The starting design was a nanobody modelled against an ASCH domain-containing protein from Streptomyces. Residues are numbered sequentially along each chain, not by an antibody scheme.

Target: MNSQSLYFHPDYLDAVRAGRKTTTVRFRDPVEVGPVSLVFELDEEVILPGVVTQLTGKTVAQLSEADARADGFRDLTELHGRLRHHYPDIGPADHITVVHFRPVH

Starting design: QVQLVESGGGLVQAGGSLRLSCAASRRIFNNYPMAWFRQAPGKEREFVAKISLFTGKTTYGDSVKGRFTISRDNAEYLVYLQMDSLKPEDTAVYYCAAGGKPGNSRLPESYNYWGQGTQVTVSS

Folding the sequences together gives this model.
Amino acid sequence: MNSQSLYFHPDYLDAVRAGRKTTTVRFRDPVEVGPVSLVFELDEEVILPGVVTQLTGKTVAQLSEADARADGFRDLTELHGRLRHHYPDIGPADHITVVHFRPVH
Amino acid sequence: QVQLVESGGGLVQAGGSLRLSCAASRRIFNNYPMAWFRQAPGKEREFVAKISLFTGKTTYGDSVKGRFTISRDNAEYLVYLQMDSLKPEDTAVYYCAAGGKPGNSRLPESYNYWGQGTQVTVSS
Repeated sequence: MNSQSLYFHPDYLDAVRAGRKTTTVRFRDPVEVGPVSLVFELDEEVILPGVVTQLTGKTVAQLSEADARADGFRDLTELHGRLRHHYPDIGPADHITVVHFRPVH
Repeated sequence: QVQLVESGGGLVQAGGSLRLSCAASRRIFNNYPMAWFRQAPGKEREFVAKISLFTGKTTYGDSVKGRFTISRDNAEYLVYLQMDSLKPEDTAVYYCAAGGKPGNSRLPESYNYWGQGTQVTVSS
């Protein structure tokens, strides 16, 4: 059985631990509901056990301010900026997955 | 369903340079950290270099530090290994790898996805 992992920028570790970041937007990533390792790329990797609870499909243009806040951002402008930075070829019509997750203790 | 393909291997004289490329599917390139390993005849697969997915931070094996450089071309979905000051002991099959398992990133066991390898031969 292959365990699934979600990789995160290390800046998001505190937000995930605090429950401020409960979603992550993924493009071209087959994610499944169920157990997941949440991996933060610090100098030494920090690995939190977690669970993917829900997957919501939409286009980039359909992302809302509520989506941005669940992803741990101030607003949709910040979310779009981070998406463009990480996925340089992403556009408003592209289909993405809003991955709902939580750490488990 | 080829997800990682290495290229750029060949024969080079000692002291020379070579650049390897790894073409990755968009799915792999955008979602996992990537690394190079190598395997010389009769030896275990050895960690060469890793580049972090988000920060671009690079890590190198002790035997190549200062001579090899890993980098990403995000527009072309390529990872490079620039190899300078090559030595005969750098002769090996070089493998591109991508993560997917938590753990020690210097170990091959932390990587789910592998290319088929490209031969590098450094002559005296």

CDR2 placed F54 against target Y7, F8, H9 and H86, with L53 also on H86 and K50 and K57 forming salt bridges to target E45 and D43. CDR1 lay along target R28 to P30 and reached Y87 and D89, while its Y32 and P33 rested on target Y7. In CDR3, the G100 backbone hydrogen-bonded to target S5 and Y7, and P102 packed against target S37 and I47.

All structures and outcomes here came from computational prediction, and none was measured. Each round was compared with the incumbent, the best design up to that point.

## Round 1: R26→I + T55→G

R26→I + T55→G was predicted to be neutral. In CDR1, the arginine had formed a salt bridge with target D89 but lay near the like-charged target R28. Isoleucine kept only the packing on R28, perhaps trading lost attraction for relieved repulsion. In CDR2, glycine gave up most of the threonine's contact with target H9 and P10, while binder S52 and N74 gained packing on target E41 and P88, respectively.

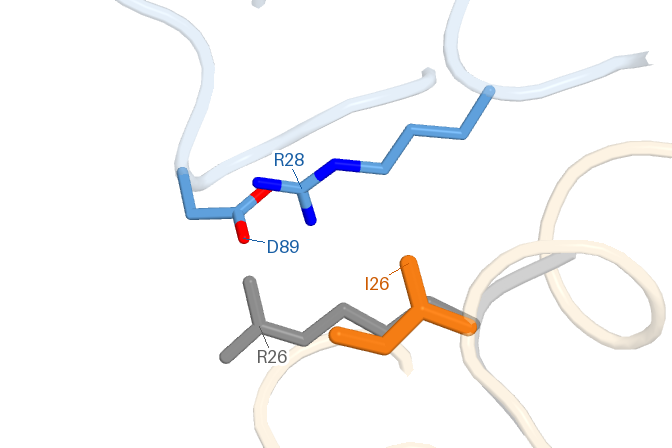
R26→I beside target R28 and D89, with the old side chain gray, the new one orange and target residues blue. Here and below, any dashes link polar atoms that lie close in one sampled model; a bond that most other predictions lack is treated as absent in the text.

## Round 2: F54→Y

F54→Y made no predicted difference. Tyrosine kept the phenylalanine's contacts and added a hydrogen bond to the backbone of target Y7. Losses elsewhere may have offset this: binder R26 stopped packing on target R28, and the hydrogen bonds from binder Y77 and G100 to target D89 and S5 disappeared.

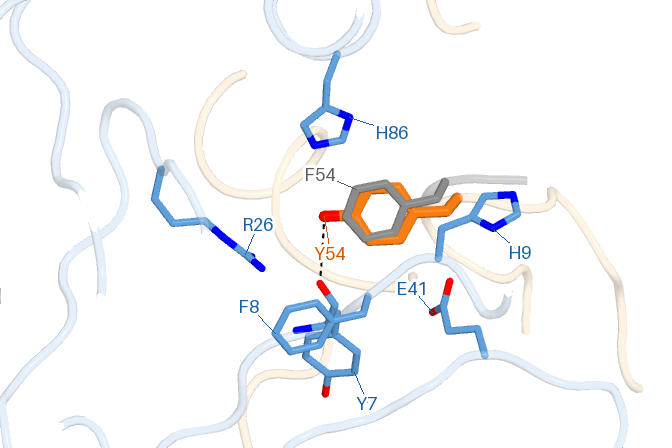
F54→Y among target Y7, F8, H9, R26, E41 and H86.

## Round 3: P102→Y

P102→Y was predicted to be harmful. The compact proline had fitted against target S37 and I47, whereas the variant could not be placed reliably. A large ring may not fit between CDR3 and these target strands.

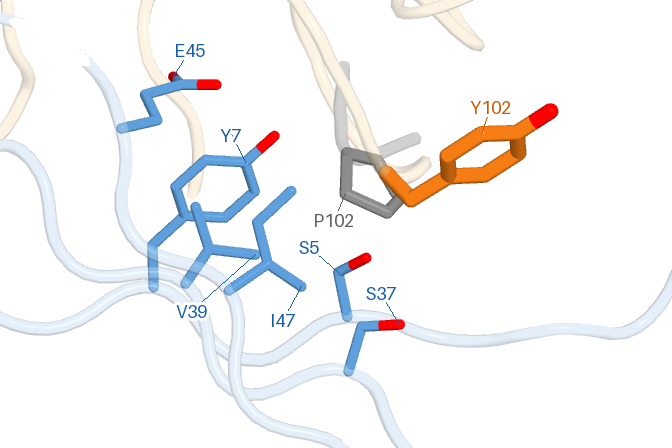
P102→Y near target Y7, S37, V39 and I47.

## Round 4: R26→Y

The prediction for R26→Y was neutral. Tyrosine exchanged the salt bridge to target D89 for broader packing on target F27, R28 and Y87, and binder N31 lost its hydrogen bond to the target R28 backbone. A positive charge thus seemed dispensable here.

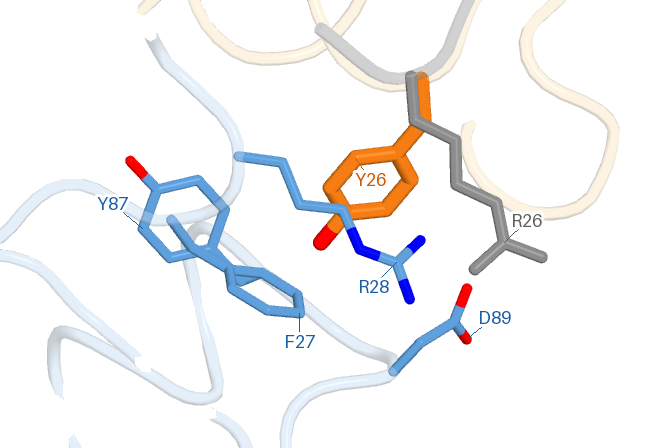
R26→Y beside target F27, R28, Y87 and D89.

## Round 5: N30→R + F54→K + P102→I

N30→R + F54→K + P102→I was predicted to be very harmful, and left the binding pose uncertain. Binder N30 had contacted target H86 and Y87, F54 the patch around target Y7, and P102 target S37 and I47. Replacing a well-packed ring with charged lysine was a plausible cause, but the substitutions could not be separated.

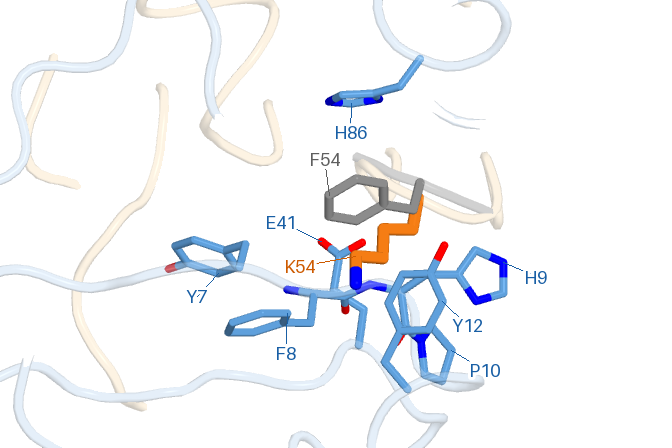
F54→K, laid onto the earlier design's pose, near target Y7, F8, H9 and H86.

## Round 6: P33→A + S52→M

P33→A + S52→M came out as harmful in the prediction, with no dependable placement. Binder P33 had packed on target Y7, and S52 had only grazed target E41. Alanine may have loosened CDR1, or methionine may have suited the acidic neighbourhood poorly.

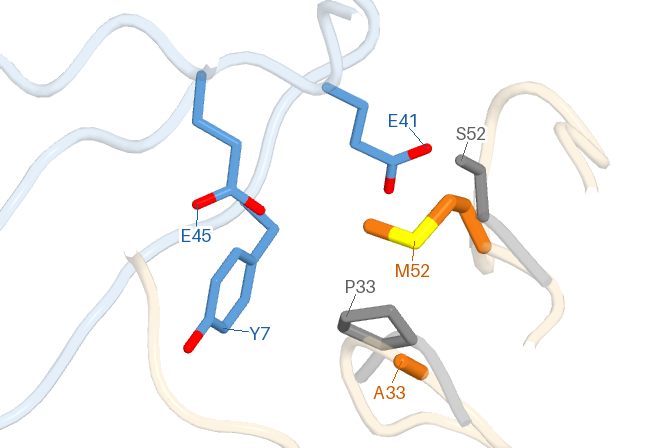
S52→M and P33→A near target Y7, E41 and E45.

## Round 7: R26→M + Y32→L

No change was predicted for R26→M + Y32→L. Methionine kept the packing on target R28, shedding both the salt bridge and the like-charge pairing. In CDR1, leucine only brushed target Y7, where tyrosine had packed, so this aromatic contact appeared dispensable in this combination.

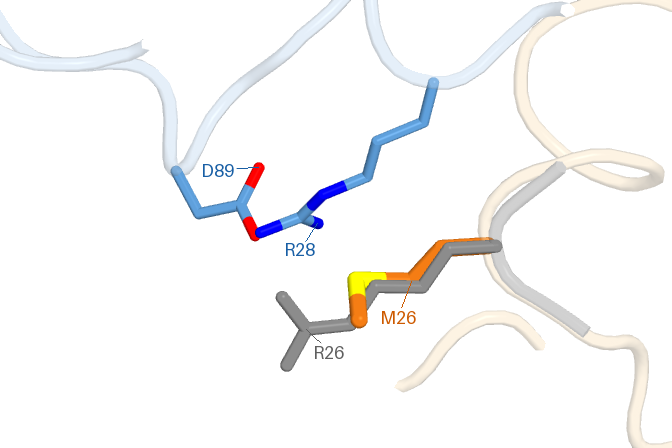
R26→M beside target R28 and D89.

## Round 8: R27→T + L53→E

R27→T + L53→E was predicted to do severe harm, and no trustworthy pose emerged. Binder R27 had packed on target P30. Binder L53 had packed on target H86 and made a backbone hydrogen bond to target E41, so glutamate there might have been repelled by E41. Shortening R27 could also have contributed.

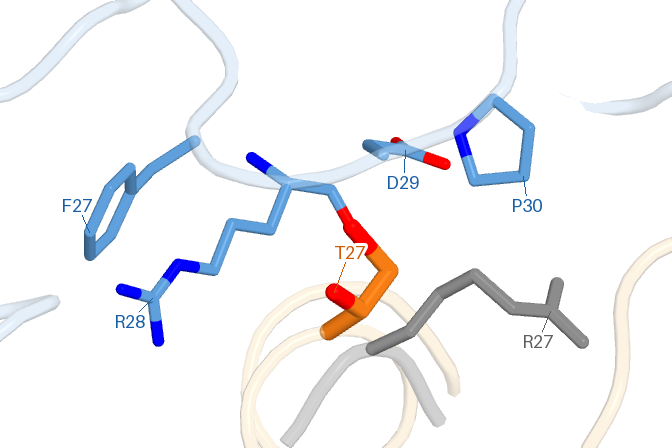
R27→T near target F27, R28, D29 and P30.

## Round 9: L53→Y + G103→L

A large harmful effect was predicted for L53→Y + G103→L, again without a reliable pose. Tyrosine added bulk where leucine had met target H86, and leucine added a side chain where CDR3 had passed lightly over target E45 and I47. Crowding at either site was possible.

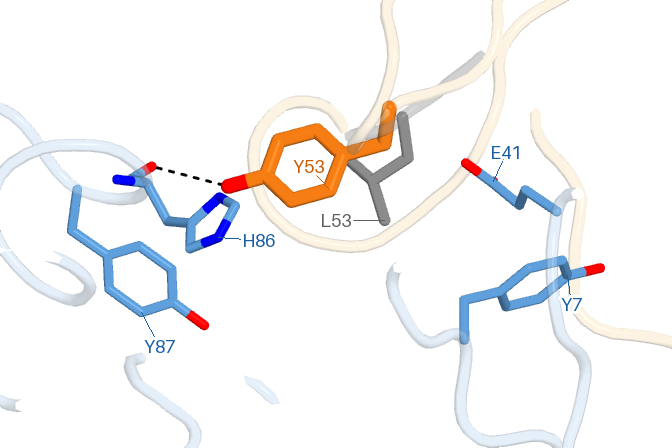
L53→Y near target Y7, E41, H86 and Y87.

## Round 10: F54→Y + P102→G

F54→Y + P102→G was predicted to be harmless, with no net gain. Binder Y54 added hydrogen bonds to target R26 and the target Y7 backbone. Glycine surrendered the proline's packing, but the backbones of binder G102 and G103 now bonded to target Y7 and E45. Binder N31 lost its bond to target R28, perhaps offsetting these gains.

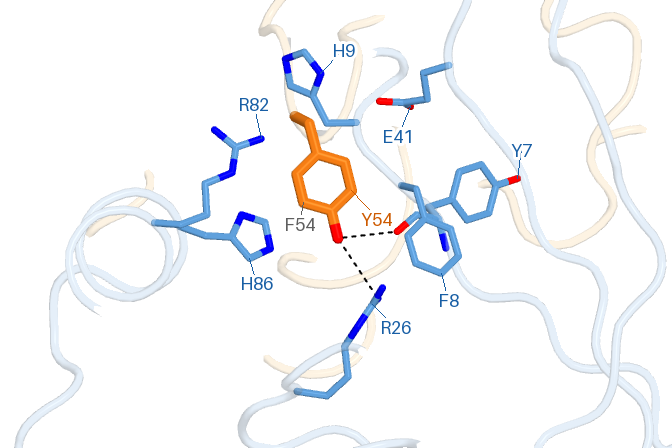
F54→Y among target Y7, F8, H9, R26, E41 and H86.

## Round 11: S52→A

S52→A was neutral in the prediction. Alanine packed on target E41, which serine had hardly reached, and binder K57 gained packing on target D43, while binder G100 lost its bond to target S5. The serine hydroxyl was apparently unnecessary.

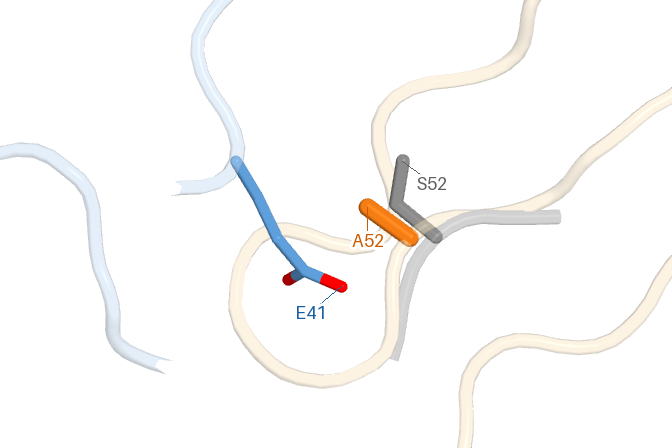
S52→A beside target E41.

## Round 12: L53→T + F54→T

L53→T + F54→T was predicted to be harmful, and the pose became uncertain. Short, polar threonines probably could not replace the leucine and phenylalanine that had covered target H86 and Y7 to H9. The starting design remained the incumbent.

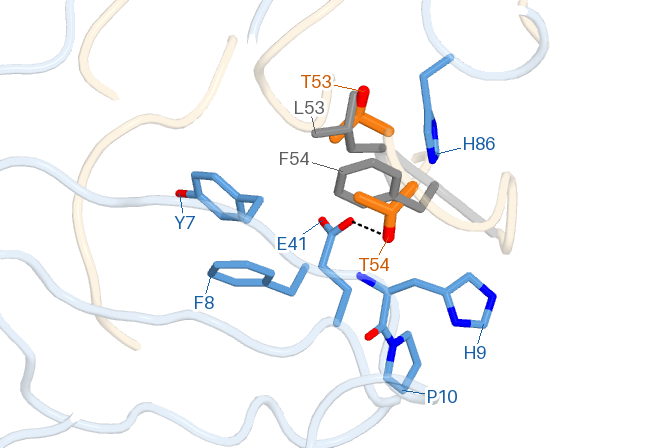
L53→T and F54→T near target Y7, F8, H9, E41 and H86.

## Round 13: N30→S + P102→G

N30→S + P102→G was predicted to be helpful and became the incumbent. In CDR1, serine kept the asparagine's backbone hydrogen bond to target H86 and its packing on target Y87. Glycine replaced the proline's packing with glancing contacts to target Y7, V39, E45 and I47. Smaller residues may have let the loops settle, but the contacts did not explain the gain, and neither substitution was tested alone.

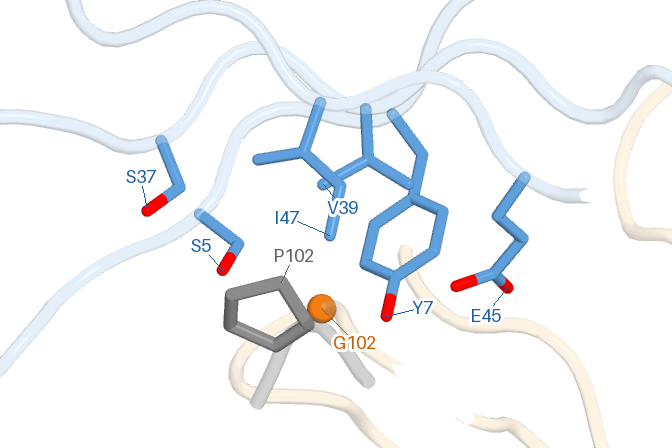
P102→G near target Y7, S37, V39, E45 and I47.

## Round 14: Y32→W + S52→Q + F54→Y

Y32→W + S52→Q + F54→Y was also predicted to help, and all were carried forward. Tryptophan kept the packing on target Y7. Glutamine, longer than serine, packed on target E41 and hydrogen-bonded to the target L42 backbone. Tyrosine again bonded to the target Y7 backbone. Polar groups reaching the target's main chain may have helped, although F54→Y alone had been neutral in the starting design and credit could not be assigned.

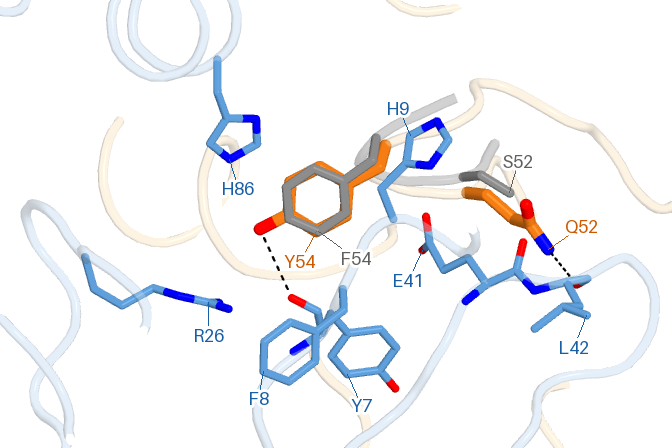
F54→Y and S52→Q near target Y7, H9, E41, L42 and H86.

## Round 15: Y54→W

Y54→W had no predicted effect and was not kept. Tryptophan preserved the tyrosine's contacts, including the bond to the target Y7 backbone, and added packing on target E41. The site seemed to accept different aromatic rings without rewarding extra size.

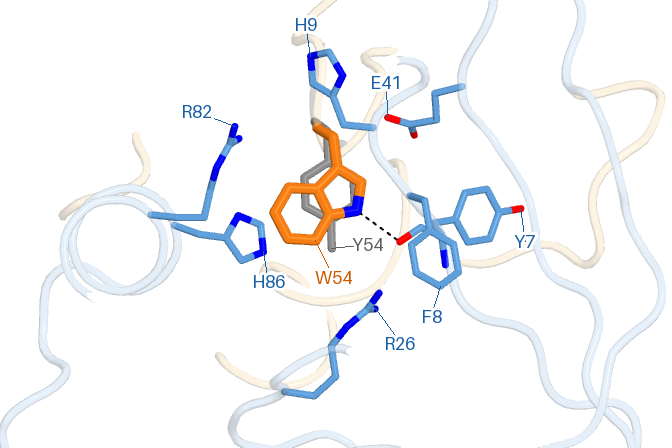
Y54→W among target Y7, F8, H9, E41 and H86.

## Round 16: R27→L

R27→L was predicted to be harmful. In the incumbent, this arginine packed on target R28 and P30. Leucine reached only P30, and neighbouring binder R26 also lost its packing on target R28. The long side chain may have helped hold CDR1 against this loop, consistent with round 8.

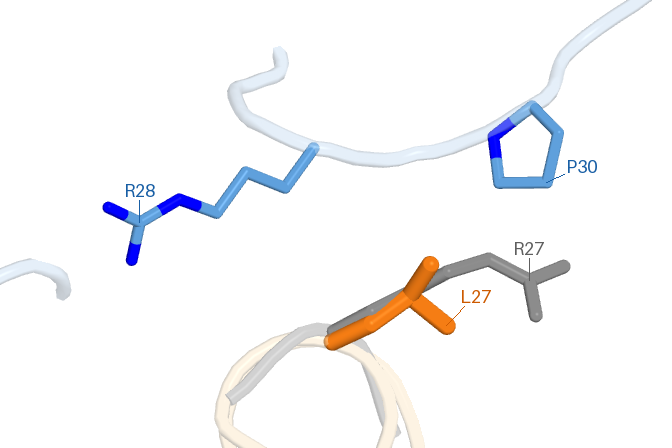
R27→L beside target R28 and P30.

## Round 17: L53→M

Harm was likewise predicted for L53→M. Methionine kept the backbone bond to target E41 but no longer packed on target H86, and binder K50 lost its salt bridge to target E45. Leucine's branched shape, beyond its hydrophobicity, probably helped seat CDR2.

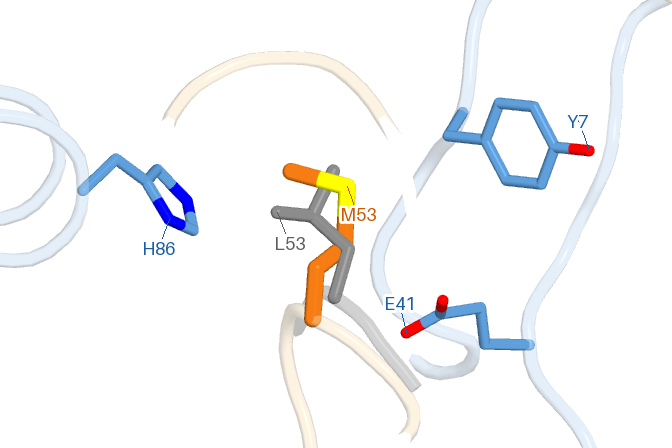
L53→M near target Y7, E41 and H86.

## Round 18: S105→P

S105→P was predicted to be helpful and was retained. Neither residue at this CDR3 position made steady contact with the target, and the only gain was packing of binder K57 on target D43. Proline may have stiffened the loop in a favorable shape, but the contacts did not establish this.

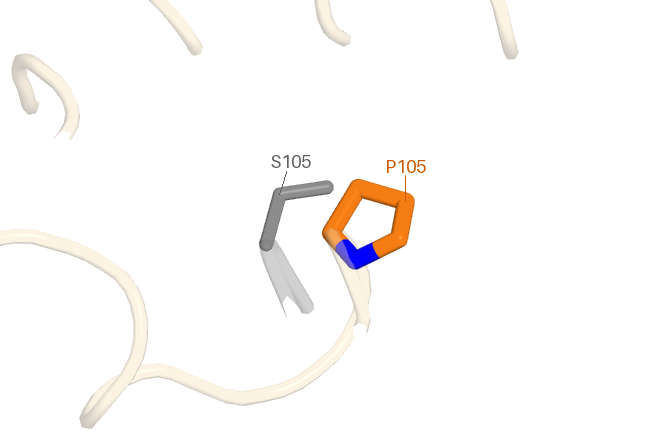
S105→P, with no target residue close enough to be drawn.

## The final design and the target's preferences

The best design carried N30→S + Y32→W + S52→Q + F54→Y + P102→G + S105→P. It was predicted to be far better than the start, with a confidently modelled interface.

Final design: QVQLVESGGGLVQAGGSLRLSCAASRRIFSNWPMAWFRQAPGKEREFVAKIQLYTGKTTYGDSVKGRFTISRDNAEYLVYLQMDSLKPEDTAVYYCAAGGKGGNPRLPESYNYWGQGTQVTVSS

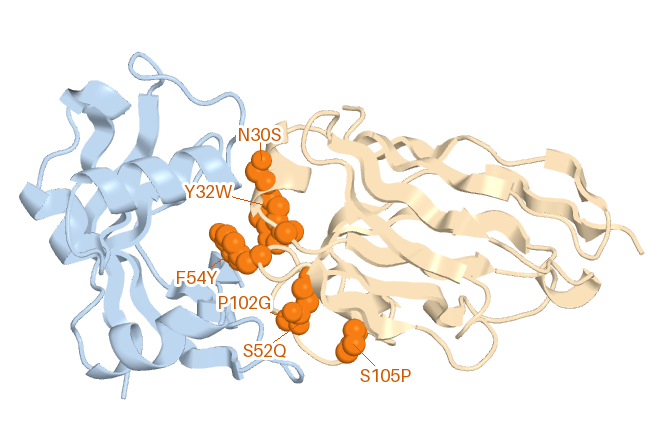
The final complex, with the target pale blue, the binder pale orange and side chains that differ from the start as orange spheres.

The predictions favored an interface centred on target Y7, F8, H9, E41 and H86, covered by an aromatic residue at binder position 54 and leucine at 53. Around this core, the best design placed binder Q52 against target E41 and L42, K50 against target E45 and K57 against target D43. In CDR1, the long R27 was preferred on target R28 and P30, the small S30 lay at target H86 and Y87, and W32 and P33 covered target Y7, with W32 also bonding to target S5. Binder position 26 tolerated varied uncharged side chains.

In CDR3, the favored design used glycines at 100, 102 and 103 to make backbone hydrogen bonds to target S5, Y7 and E45, with proline at 105 away from the contact surface. The predictions argued against replacing binder L53, shortening R27 or placing a bulky residue at 102. Less certainly, because these were tried only in combination, they disfavored non-aromatic residues at 54, a large side chain at 103 and the loss of P33.